Substitutions in an antibody Fv directed at a bacterial PilT domain protein

Target, the PilT domain protein: MKYLVDTHILLWSFIEPEQLSKNVKIILLDENNDIYYSPINLWEISIKYSLKKLDLKGLKPEEFFEELDNSYYLCKEINNPDIITNYHLPLHHKDPFDRFLVWEAIRNDFVLITVDGSINEYKNDGLRTVN

Starting Fv, heavy and light variable domains: VH: EVQLVESGGGLVQPDGSLRLSCAVSGYSSIREFNLNWIRQAPGKGLEWVASVGRSGSARYNPSVKGRITISRDDSKNTFYLQMNSLRAEDTAVYYCARQGKLLPFQFFEVWGQGTLVTVSS VL: DIQLTQSPSSLSASVGDRVTITCRASQSLNKIYERSFNWYQQKPGKAPKLLIYAVSTLQSGVPSRFSGSGSGTDFTLTISSLQPEDFATYYCQQKNLGHWTFGQGTKVEIK

Computed backbone of the complex, before any changes:
Amino acid sequence: MKYLVDTHILLWSFIEPEQLSKNVKIILLDENNDIYYSPINLWEISIKYSLKKLDLKGLKPEEFFEELDNSYYLCKEINNPDIITNYHLPLHHKDPFDRFLVWEAIRNDFVLITVDGSINEYKNDGLRTVN
Amino acid sequence: EVQLVESGGGLVQPDGSLRLSCAVSGYSSIREFNLNWIRQAPGKGLEWVASVGRSGSARYNPSVKGRITISRDDSKNTFYLQMNSLRAEDTAVYYCARQGKLLPFQFFEVWGQGTLVTVSS
Amino acid sequence: DIQLTQSPSSLSASVGDRVTITCRASQSLNKIYERSFNWYQQKPGKAPKLLIYAVSTLQSGVPSRFSGSGSGTDFTLTISSLQPEDFATYYCQQKNLGHWTFGQGTKVEIK
């Protein structure tokens, strides 16, 4: 099964795994699952770090990325269609990072791992989620 | 069952070169795994030598940096340790190890049985 | 680089004894790297075997008499009731900034 993580799930898996639900922990620990992150996650991390809204526990974003690169997360490549077709996604949600992840998940047949209930409206547009 | 088998060890003179190989057998592909070399000098403890990630990014113990290169060939299901300018202190059993695929944890899950490298004058 | 110092370097114990091995890091481990703090068992002439990962999680097939704990600079491996097959050398391991380090090892011998 192919999963895409939102930025909270990605960060919690490294920093605060106690915040992950039992179901999400089972998904991450199953070797048969393909768990993806998006470059959009990295951009969100970098922006929040520069705004001092994110504590990486003494690591710089580049050092966190080294840990991510040495992990078993897969990087979902962003193609131009992933970007330019986002306008098809209804405007239920305003966070551009979440909107991009939602559209990537719909367009590329991922299950989005997220705790954000505000995106449930996108289930009518083909979004699948777990928490 | 997954097995890692080291080869290429042997006797080599100081300042010589040697290439170690680690072949993976069974149904497992190395393409999805981070791979490591660890060494153990006779009567001594374990020492990490080098890692190569799935992306090809390599990391080295400072004690060997500049003399040792780790690489992988996913098409051959094999990874390598190229060792140059060998010294007496490089005498050790060299183990290859596959890193476990449990997010986010990192540990050496499967080990080979080792290949002996002896550097003698 | 972070160094790991194990105590004791060797010990003699009898079957049934409680054994405690400590591993001290030269600096406090970042919370991210504690997830990659591990213990290995090695018997003579054999490759090391993973025993505990992420400080306290037992690898599959490892008996419940083994336990791990710790944080920051101080980590402990405990064997609650030593068995004949537990006579081996034990290594702690940590990761920091892409580099792996092992402790020097603790040899557990039969008394």

The site combines helical surfaces around Phe14, Leu29 and Glu66 with loops bearing Glu31, Lys57 and Tyr72. Binder residues carry the prefix H: (heavy) or L: (light), target residues have none, and numbering is sequential along each chain. All structures and effects are computed rather than measured. Each mutant is made from, and compared with, the best design so far, called the working design.

(1) H:E32H/H:N34I is predicted to strengthen binding and becomes the working design. In CDR-H1, H:Glu32 only grazes the target, whereas histidine hydrogen-bonds to the Glu31 backbone and packs against Tyr72. H:Ile34 trades a hydrogen bond to the Asn70 backbone for packing on Ser71. Removing a negative charge may suit this acidic patch, where H:Arg31 now pairs with Asp34 and H:Lys101 with Glu31.

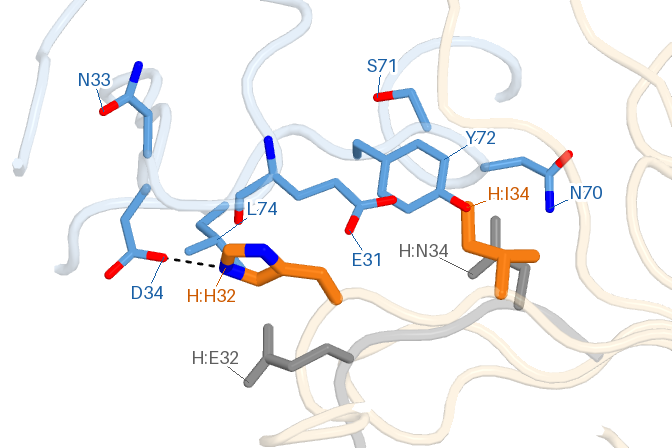
H:E32H/H:N34I near Glu31, Ser71 and Tyr72, with old side chains gray, new ones orange and target residues blue. Only one of the repeated predictions is pictured each time, with dashes for its possible hydrogen bonds; the description keeps to bonds found in a majority of the models.

(2) Against the working design, H:Y27I/H:R31F/H:L103I is computed to be about equivalent and is not kept. H:Ile27 gives up the hydrogen bond to Glu31, and H:Phe31 exchanges the Asp34 salt bridge for packing on Leu74. In CDR-H3, H:Ile103 keeps Tyr73 and contacts Tyr72 in place of Phe14. New nonpolar contact may offset the polar losses.

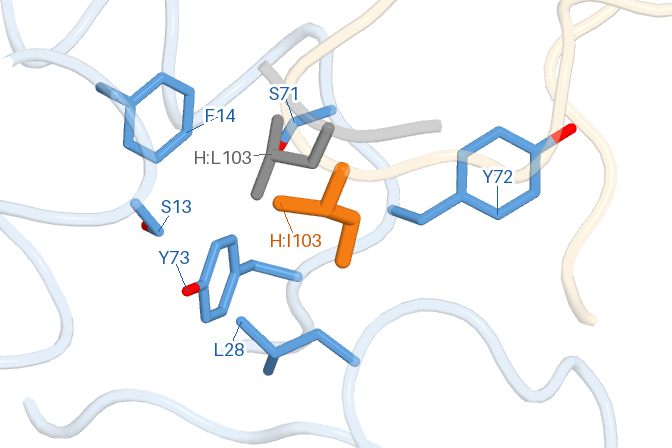
H:L103I with Phe14, Tyr72 and Tyr73.

(3) One would expect H:R54D/H:R59N/H:K101F/L:R35W to bind more weakly, and it is dropped. In CDR-H2, H:Asp54 loses arginine's backbone hydrogen bonds to Tyr72 and Tyr73, and H:Asn59 loses the salt bridges to Glu66 and Asp69. H:Phe101 cannot pair with Glu31, while L:Trp35 packs on Ile15 and Pro17 instead of bonding to the backbone. Stripping so much positive charge probably suits this acidic surface poorly.

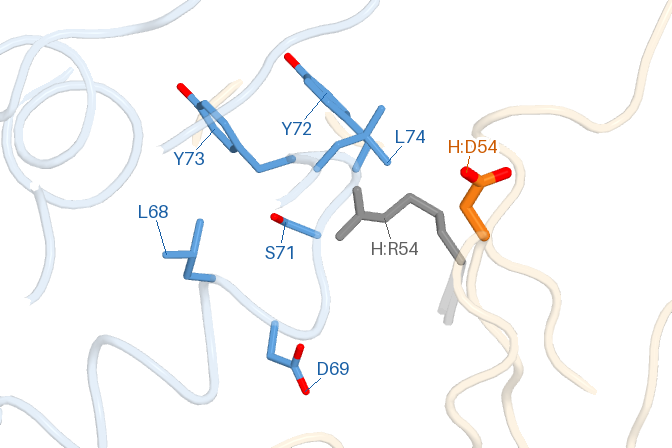
H:R54D with Tyr72, Tyr73 and Leu74.

(4) The predicted effect of H:G100K/H:K101R/L:K31E is stronger binding, and all three substitutions are carried forward. H:Lys100 takes over the Glu31 salt bridge from H:Lys101. H:Arg101 keeps Tyr72, packs on Phe14 and hydrogen-bonds to the Ser13 backbone, while H:Leu103 shifts from Phe14 toward Leu20, Lys25 and Leu28. L:Glu31 only brushes Lys57, so the rearranged CDR-H3 is the likelier source of the gain.

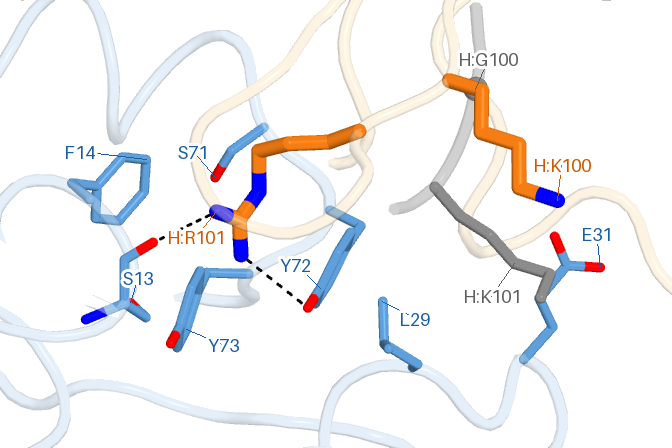
H:G100K/H:K101R with Ser13, Phe14, Glu31 and Tyr72.

(5) Relative to the working design, H:S51E/H:L102S/H:L103T/L:R35E is computed to be far worse and is discarded. The complex cannot be modelled reliably, so its contacts are unknown. Plausible costs are the loss of H:Leu103 from the hydrophobic patch of Pro17, Leu20, Leu28 and Leu29, and of the L:Arg35 hydrogen bonds to the Phe14 and Ile15 backbone.

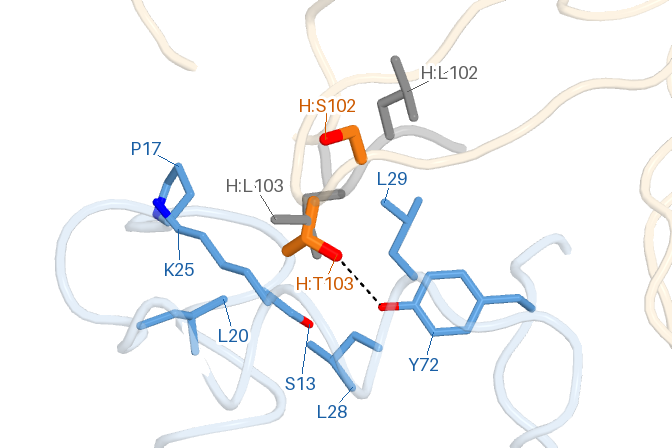
H:L102S/H:L103T with Pro17, Leu20, Leu28 and Leu29.

(6) H:G53S/H:R59L/L:I32V would be expected to bind less tightly and is not adopted. H:Leu59 has no charge to offer Glu66 and Asp69. In CDR-L1, the shorter L:Val32 retains Leu59 but no longer reaches Ile15 or Lys57. H:Ser53 adds only a slight touch on Asp69, apparently too little to compensate.

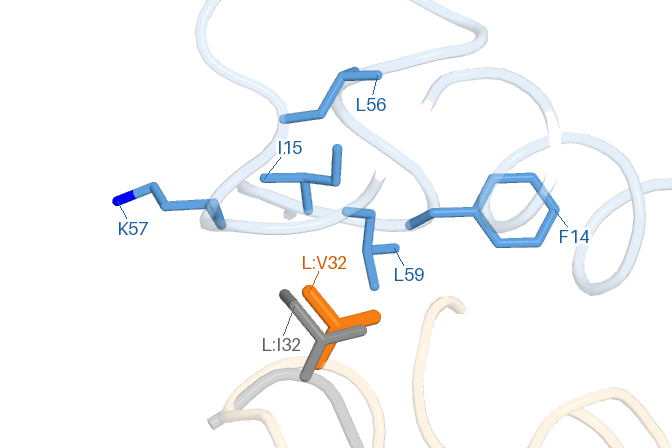
L:I32V with Ile15, Lys57 and Leu59.

(7) H:R59L/L:N30P/L:I32V is predicted to weaken binding greatly and is set aside. It repeats the salt-bridge and packing losses of mutant 6. L:Pro30 packs on Gly58, where asparagine made only light contact, and L:Arg35 loses its bond to the Phe14 backbone. Proline may constrain CDR-L1 unfavorably, although the absence of H:G53S also separates these two mutants.

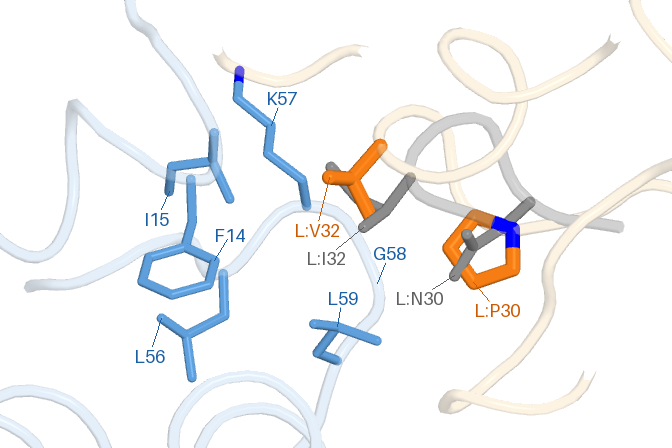
L:N30P/L:I32V with Lys57, Gly58 and Leu59.

(8) Compared with the working design, H:H32R/H:L103S is computed to be far worse and is not retained. H:Arg32 gains a salt bridge to Asp34 and extends backbone hydrogen bonding to Asn32 and Asn33. However, the small, polar H:Ser103 leaves the leucine patch uncovered, and H:Lys100 loses Glu31. The added polar contacts seem unable to make up for these losses.

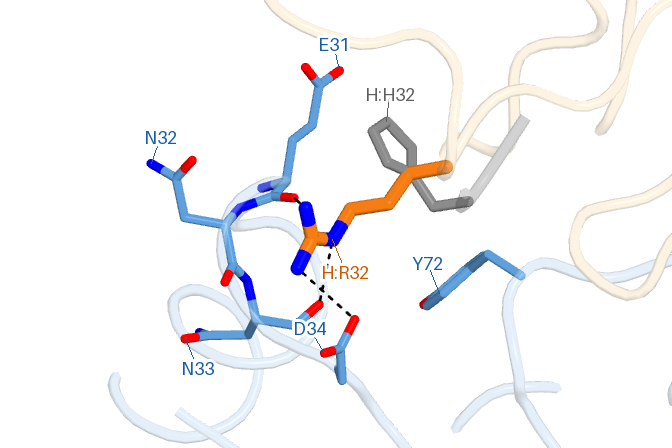
H:H32R with Glu31, Asn32, Asn33 and Asp34.

(9) One would expect H:R54M/H:R101Y/H:Q106N/L:L97I to bind more tightly, and it becomes the working design. H:Met54 keeps the packing on Tyr72 and Leu74 without arginine's polar contacts. H:Tyr101 lies against Phe14, Ser71 and Tyr72, and its backbone hydrogen-bonds to Tyr72. H:Asn106 loses a bond to Glu67, while L:Ile97 extends its packing from Glu63 to Glu66. H:Ile34 and H:Arg98 also engage Tyr72, suggesting that closer enclosure of this ring contributes.

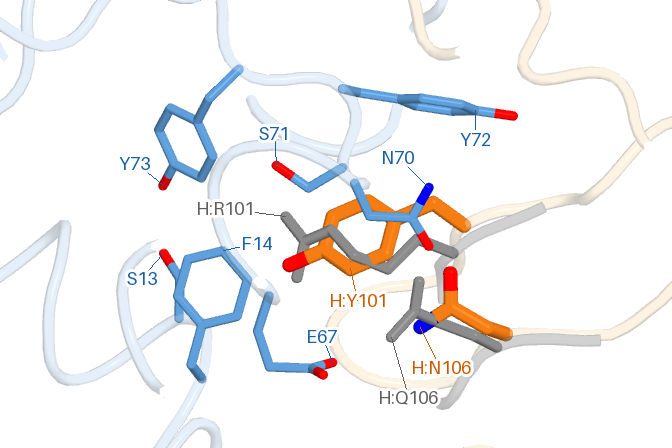
H:R101Y/H:Q106N with Phe14, Glu67, Asn70 and Tyr72.

(10) L:N30K/L:Y33M/L:G98T is predicted to leave binding about as it is and is not kept. L:Lys30 bonds to the backbone of Gly58 rather than Lys57. L:Met33 loses the tyrosine's packing on Leu59 and Glu67, while L:Thr98 adds packing on Glu66 and Asn70. These changes may cancel, or each may matter little.

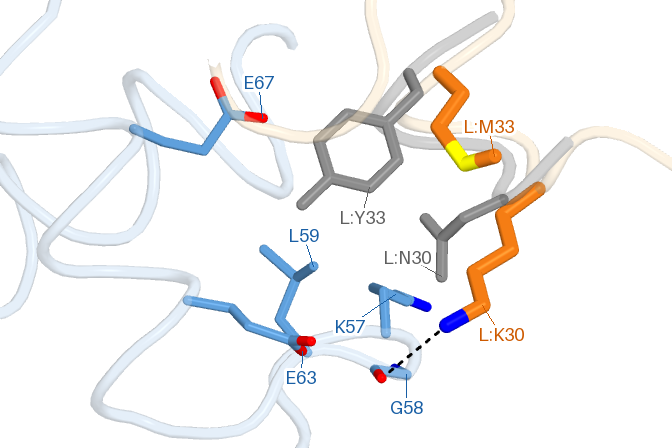
L:N30K/L:Y33M with Lys57, Gly58, Leu59 and Glu67.

(11) Against the working design, H:M54L/L:N30Q/L:Y33K is computed to be comparable and is not adopted. H:Leu54 covers Tyr72 and Leu74 as methionine does. Neither L:Gln30 nor L:Lys33 holds a steady contact, although the L:Ile97 backbone gains a bond to Glu67. Together with mutant 10, this suggests that L:Asn30 and L:Tyr33 are replaceable.

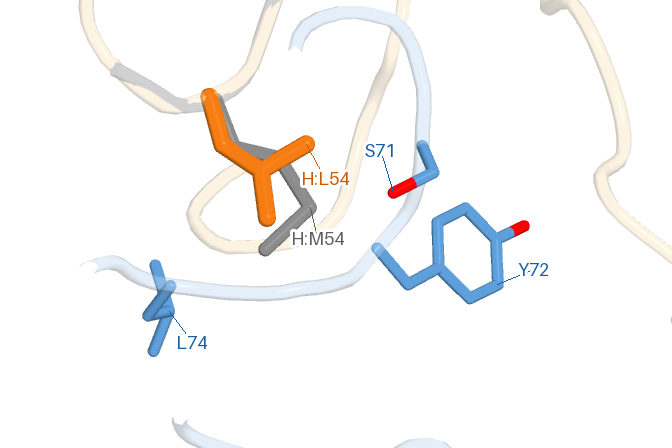
H:M54L with Ser71, Tyr72 and Leu74.

(12) H:M54W/H:R98H/L:K95T would be expected to bind far more weakly and is discarded. The bulky H:Trp54 keeps Leu74 but loses Tyr72. H:His98 maintains neither the Glu31 salt bridge nor the Tyr72 hydrogen bond, and L:Thr95 loses Glu67 and Asn70. Shorter, largely neutral side chains probably cannot replace these long cationic ones, although the individual costs are unresolved.

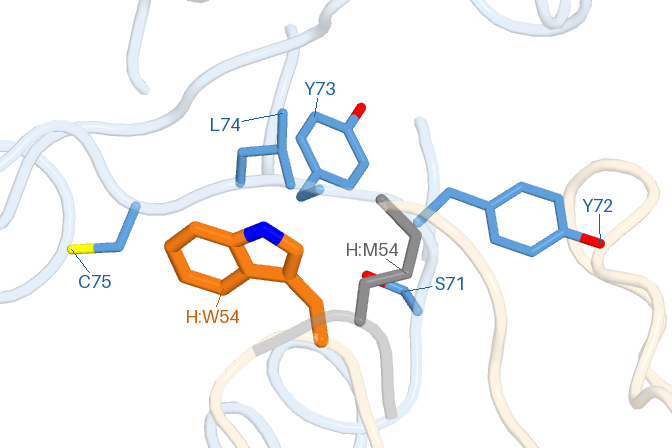
H:M54W with Tyr72, Tyr73 and Leu74.

(13) The predicted effect of H:Y27N/H:R31K/H:S55H/H:K100E is much weaker binding, and the mutant is dropped. H:Lys31 preserves the Asp34 salt bridge, and H:His55 gains contact with Leu74 and Cys75. Glu31, however, loses its bonds to H:Tyr27, H:Lys100 and H:Arg98. The charge reversal at H:100, beside this glutamate, is a likely cause.

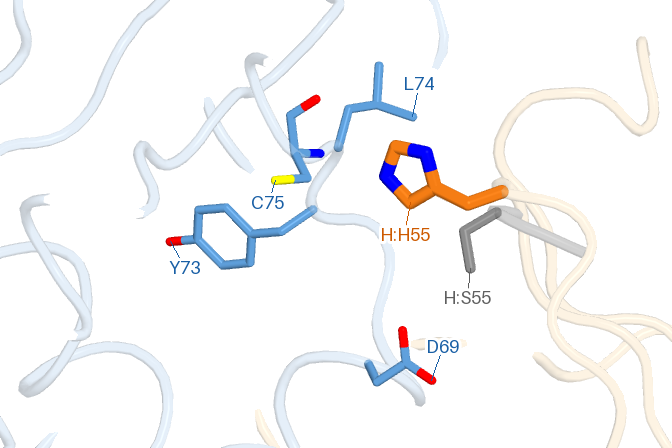
H:S55H with Asp69, Leu74 and Cys75.

(14) Relative to the working design, H:R31T/H:S51Y/H:L103S/L:G98D is computed to be worse and is not retained. H:Thr31 loses Asp34, H:Tyr51 gains packing on Asn70, and L:Asp98 only skims Glu66. H:Ser103 hydrogen-bonds to the Ser13 backbone but abandons Leu20, Leu28 and Leu29. As in mutant 8, a polar group appears to be a poor exchange for hydrophobic cover.

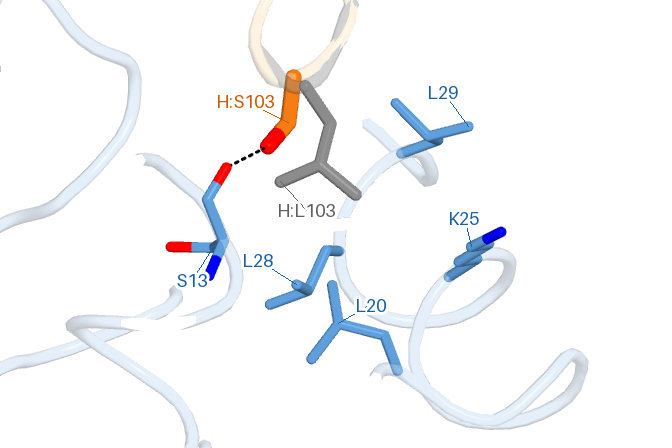
H:L103S with Ser13, Leu20, Leu28 and Leu29.

(15) One would expect H:M54I/H:Q99Y/H:L102V to bind more weakly, and it is set aside. The β-branched H:Ile54 keeps Tyr72 but loses Leu74, and H:Tyr99 forfeits the hydrogen bond to Asn70. H:Val102, like leucine, is marginal to the interface. Tyr72 also loses H:Ile34 and its bonds to H:Arg98 and H:Tyr101, suggesting a looser fit around the ring.

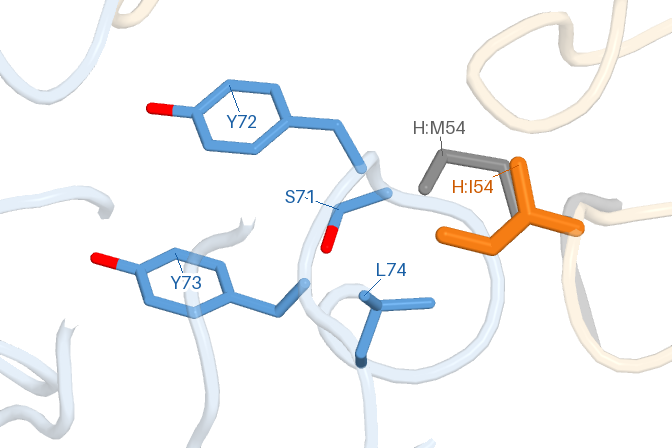
H:M54I with Tyr72 and Leu74.

(16) H:R59G/H:Y101K/H:L102F/L:K95R is predicted to weaken binding and is not kept. H:Gly59 removes the salt bridges to Glu66 and Asp69, and H:Lys101 retains Tyr72 but not Phe14 or Ser71. L:Arg95 still pairs with Glu67 but loses Asn70, and the larger H:Phe102 still only grazes Leu29. The losses at H:59 and H:101 probably dominate.

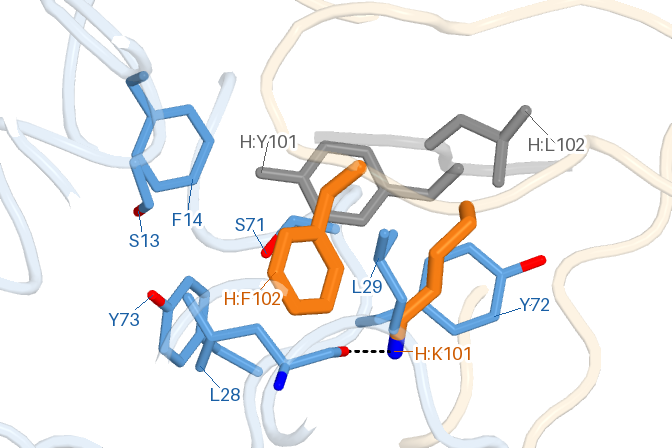
H:Y101K/H:L102F with Phe14, Leu29, Ser71 and Tyr72.

(17) Compared with the working design, H:M54R/H:Y101R is computed to be worse and is not adopted. The restored arginines regain polar contacts, H:Arg54 with Asp34 and H:Arg101 with the Ser13 backbone, but H:Arg98 and H:Gln99 lose their bonds to Tyr72 and Asn70. Because this reverses only half of mutant 9, it supports methionine and tyrosine as a pair without separating their contributions.

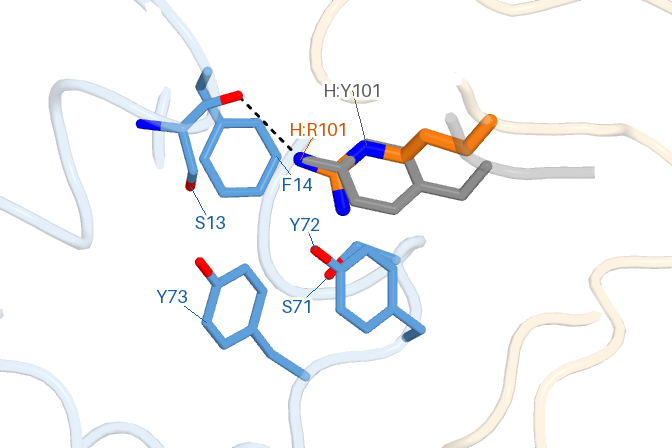
H:Y101R with Ser13, Phe14 and Tyr72.

The best design overall is mutant 9, which includes the substitutions of mutants 1 and 4 and is predicted to bind far better than the starting Fv.

Final Fv: VH: EVQLVESGGGLVQPDGSLRLSCAVSGYSSIRHFILNWIRQAPGKGLEWVASVGMSGSARYNPSVKGRITISRDDSKNTFYLQMNSLRAEDTAVYYCARQKYLLPFNFFEVWGQGTLVTVSS VL: DIQLTQSPSSLSASVGDRVTITCRASQSLNEIYERSFNWYQQKPGKAPKLLIYAVSTLQSGVPSRFSGSGSGTDFTLTISSLQPEDFATYYCQQKNIGHWTFGQGTKVEIK

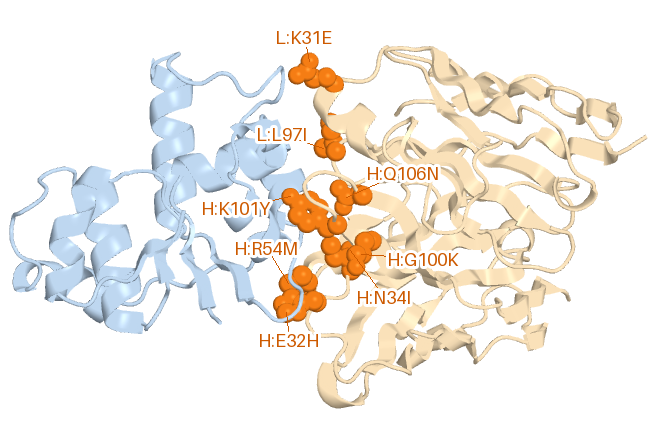
The final complex, with the target pale blue, the binder pale orange and side chains that differ from the start as orange spheres.

The predictions favor a binder that covers the target's hydrophobic residues and meets the surrounding carboxylates with positive charge, although most positions are tested only in combination. Around Tyr72, they favor methionine or leucine at H:54 together with tyrosine at H:101, supported by H:His32 and H:Ile34. The patch of Leu20, Leu28 and Leu29 calls for a large aliphatic side chain such as H:Leu103. The acidic residues are best met by H:Arg59 at Glu66 and Asp69, H:Arg98 and H:Lys100 at Glu31, and L:Lys95 at Glu67. H:Gln99, L:Ile32 and L:Arg35 also appear worth keeping, whereas L:33 tolerates change, as does L:30 with the possible exception of proline.

The predictions argue against small polar residues at H:103, neutral residues at H:59, negative charge near Glu31, and aspartate, tryptophan or isoleucine at H:54. They also disfavor adding salt bridges or hydrogen bonds at the expense of the fit around Tyr72 or the leucine patch.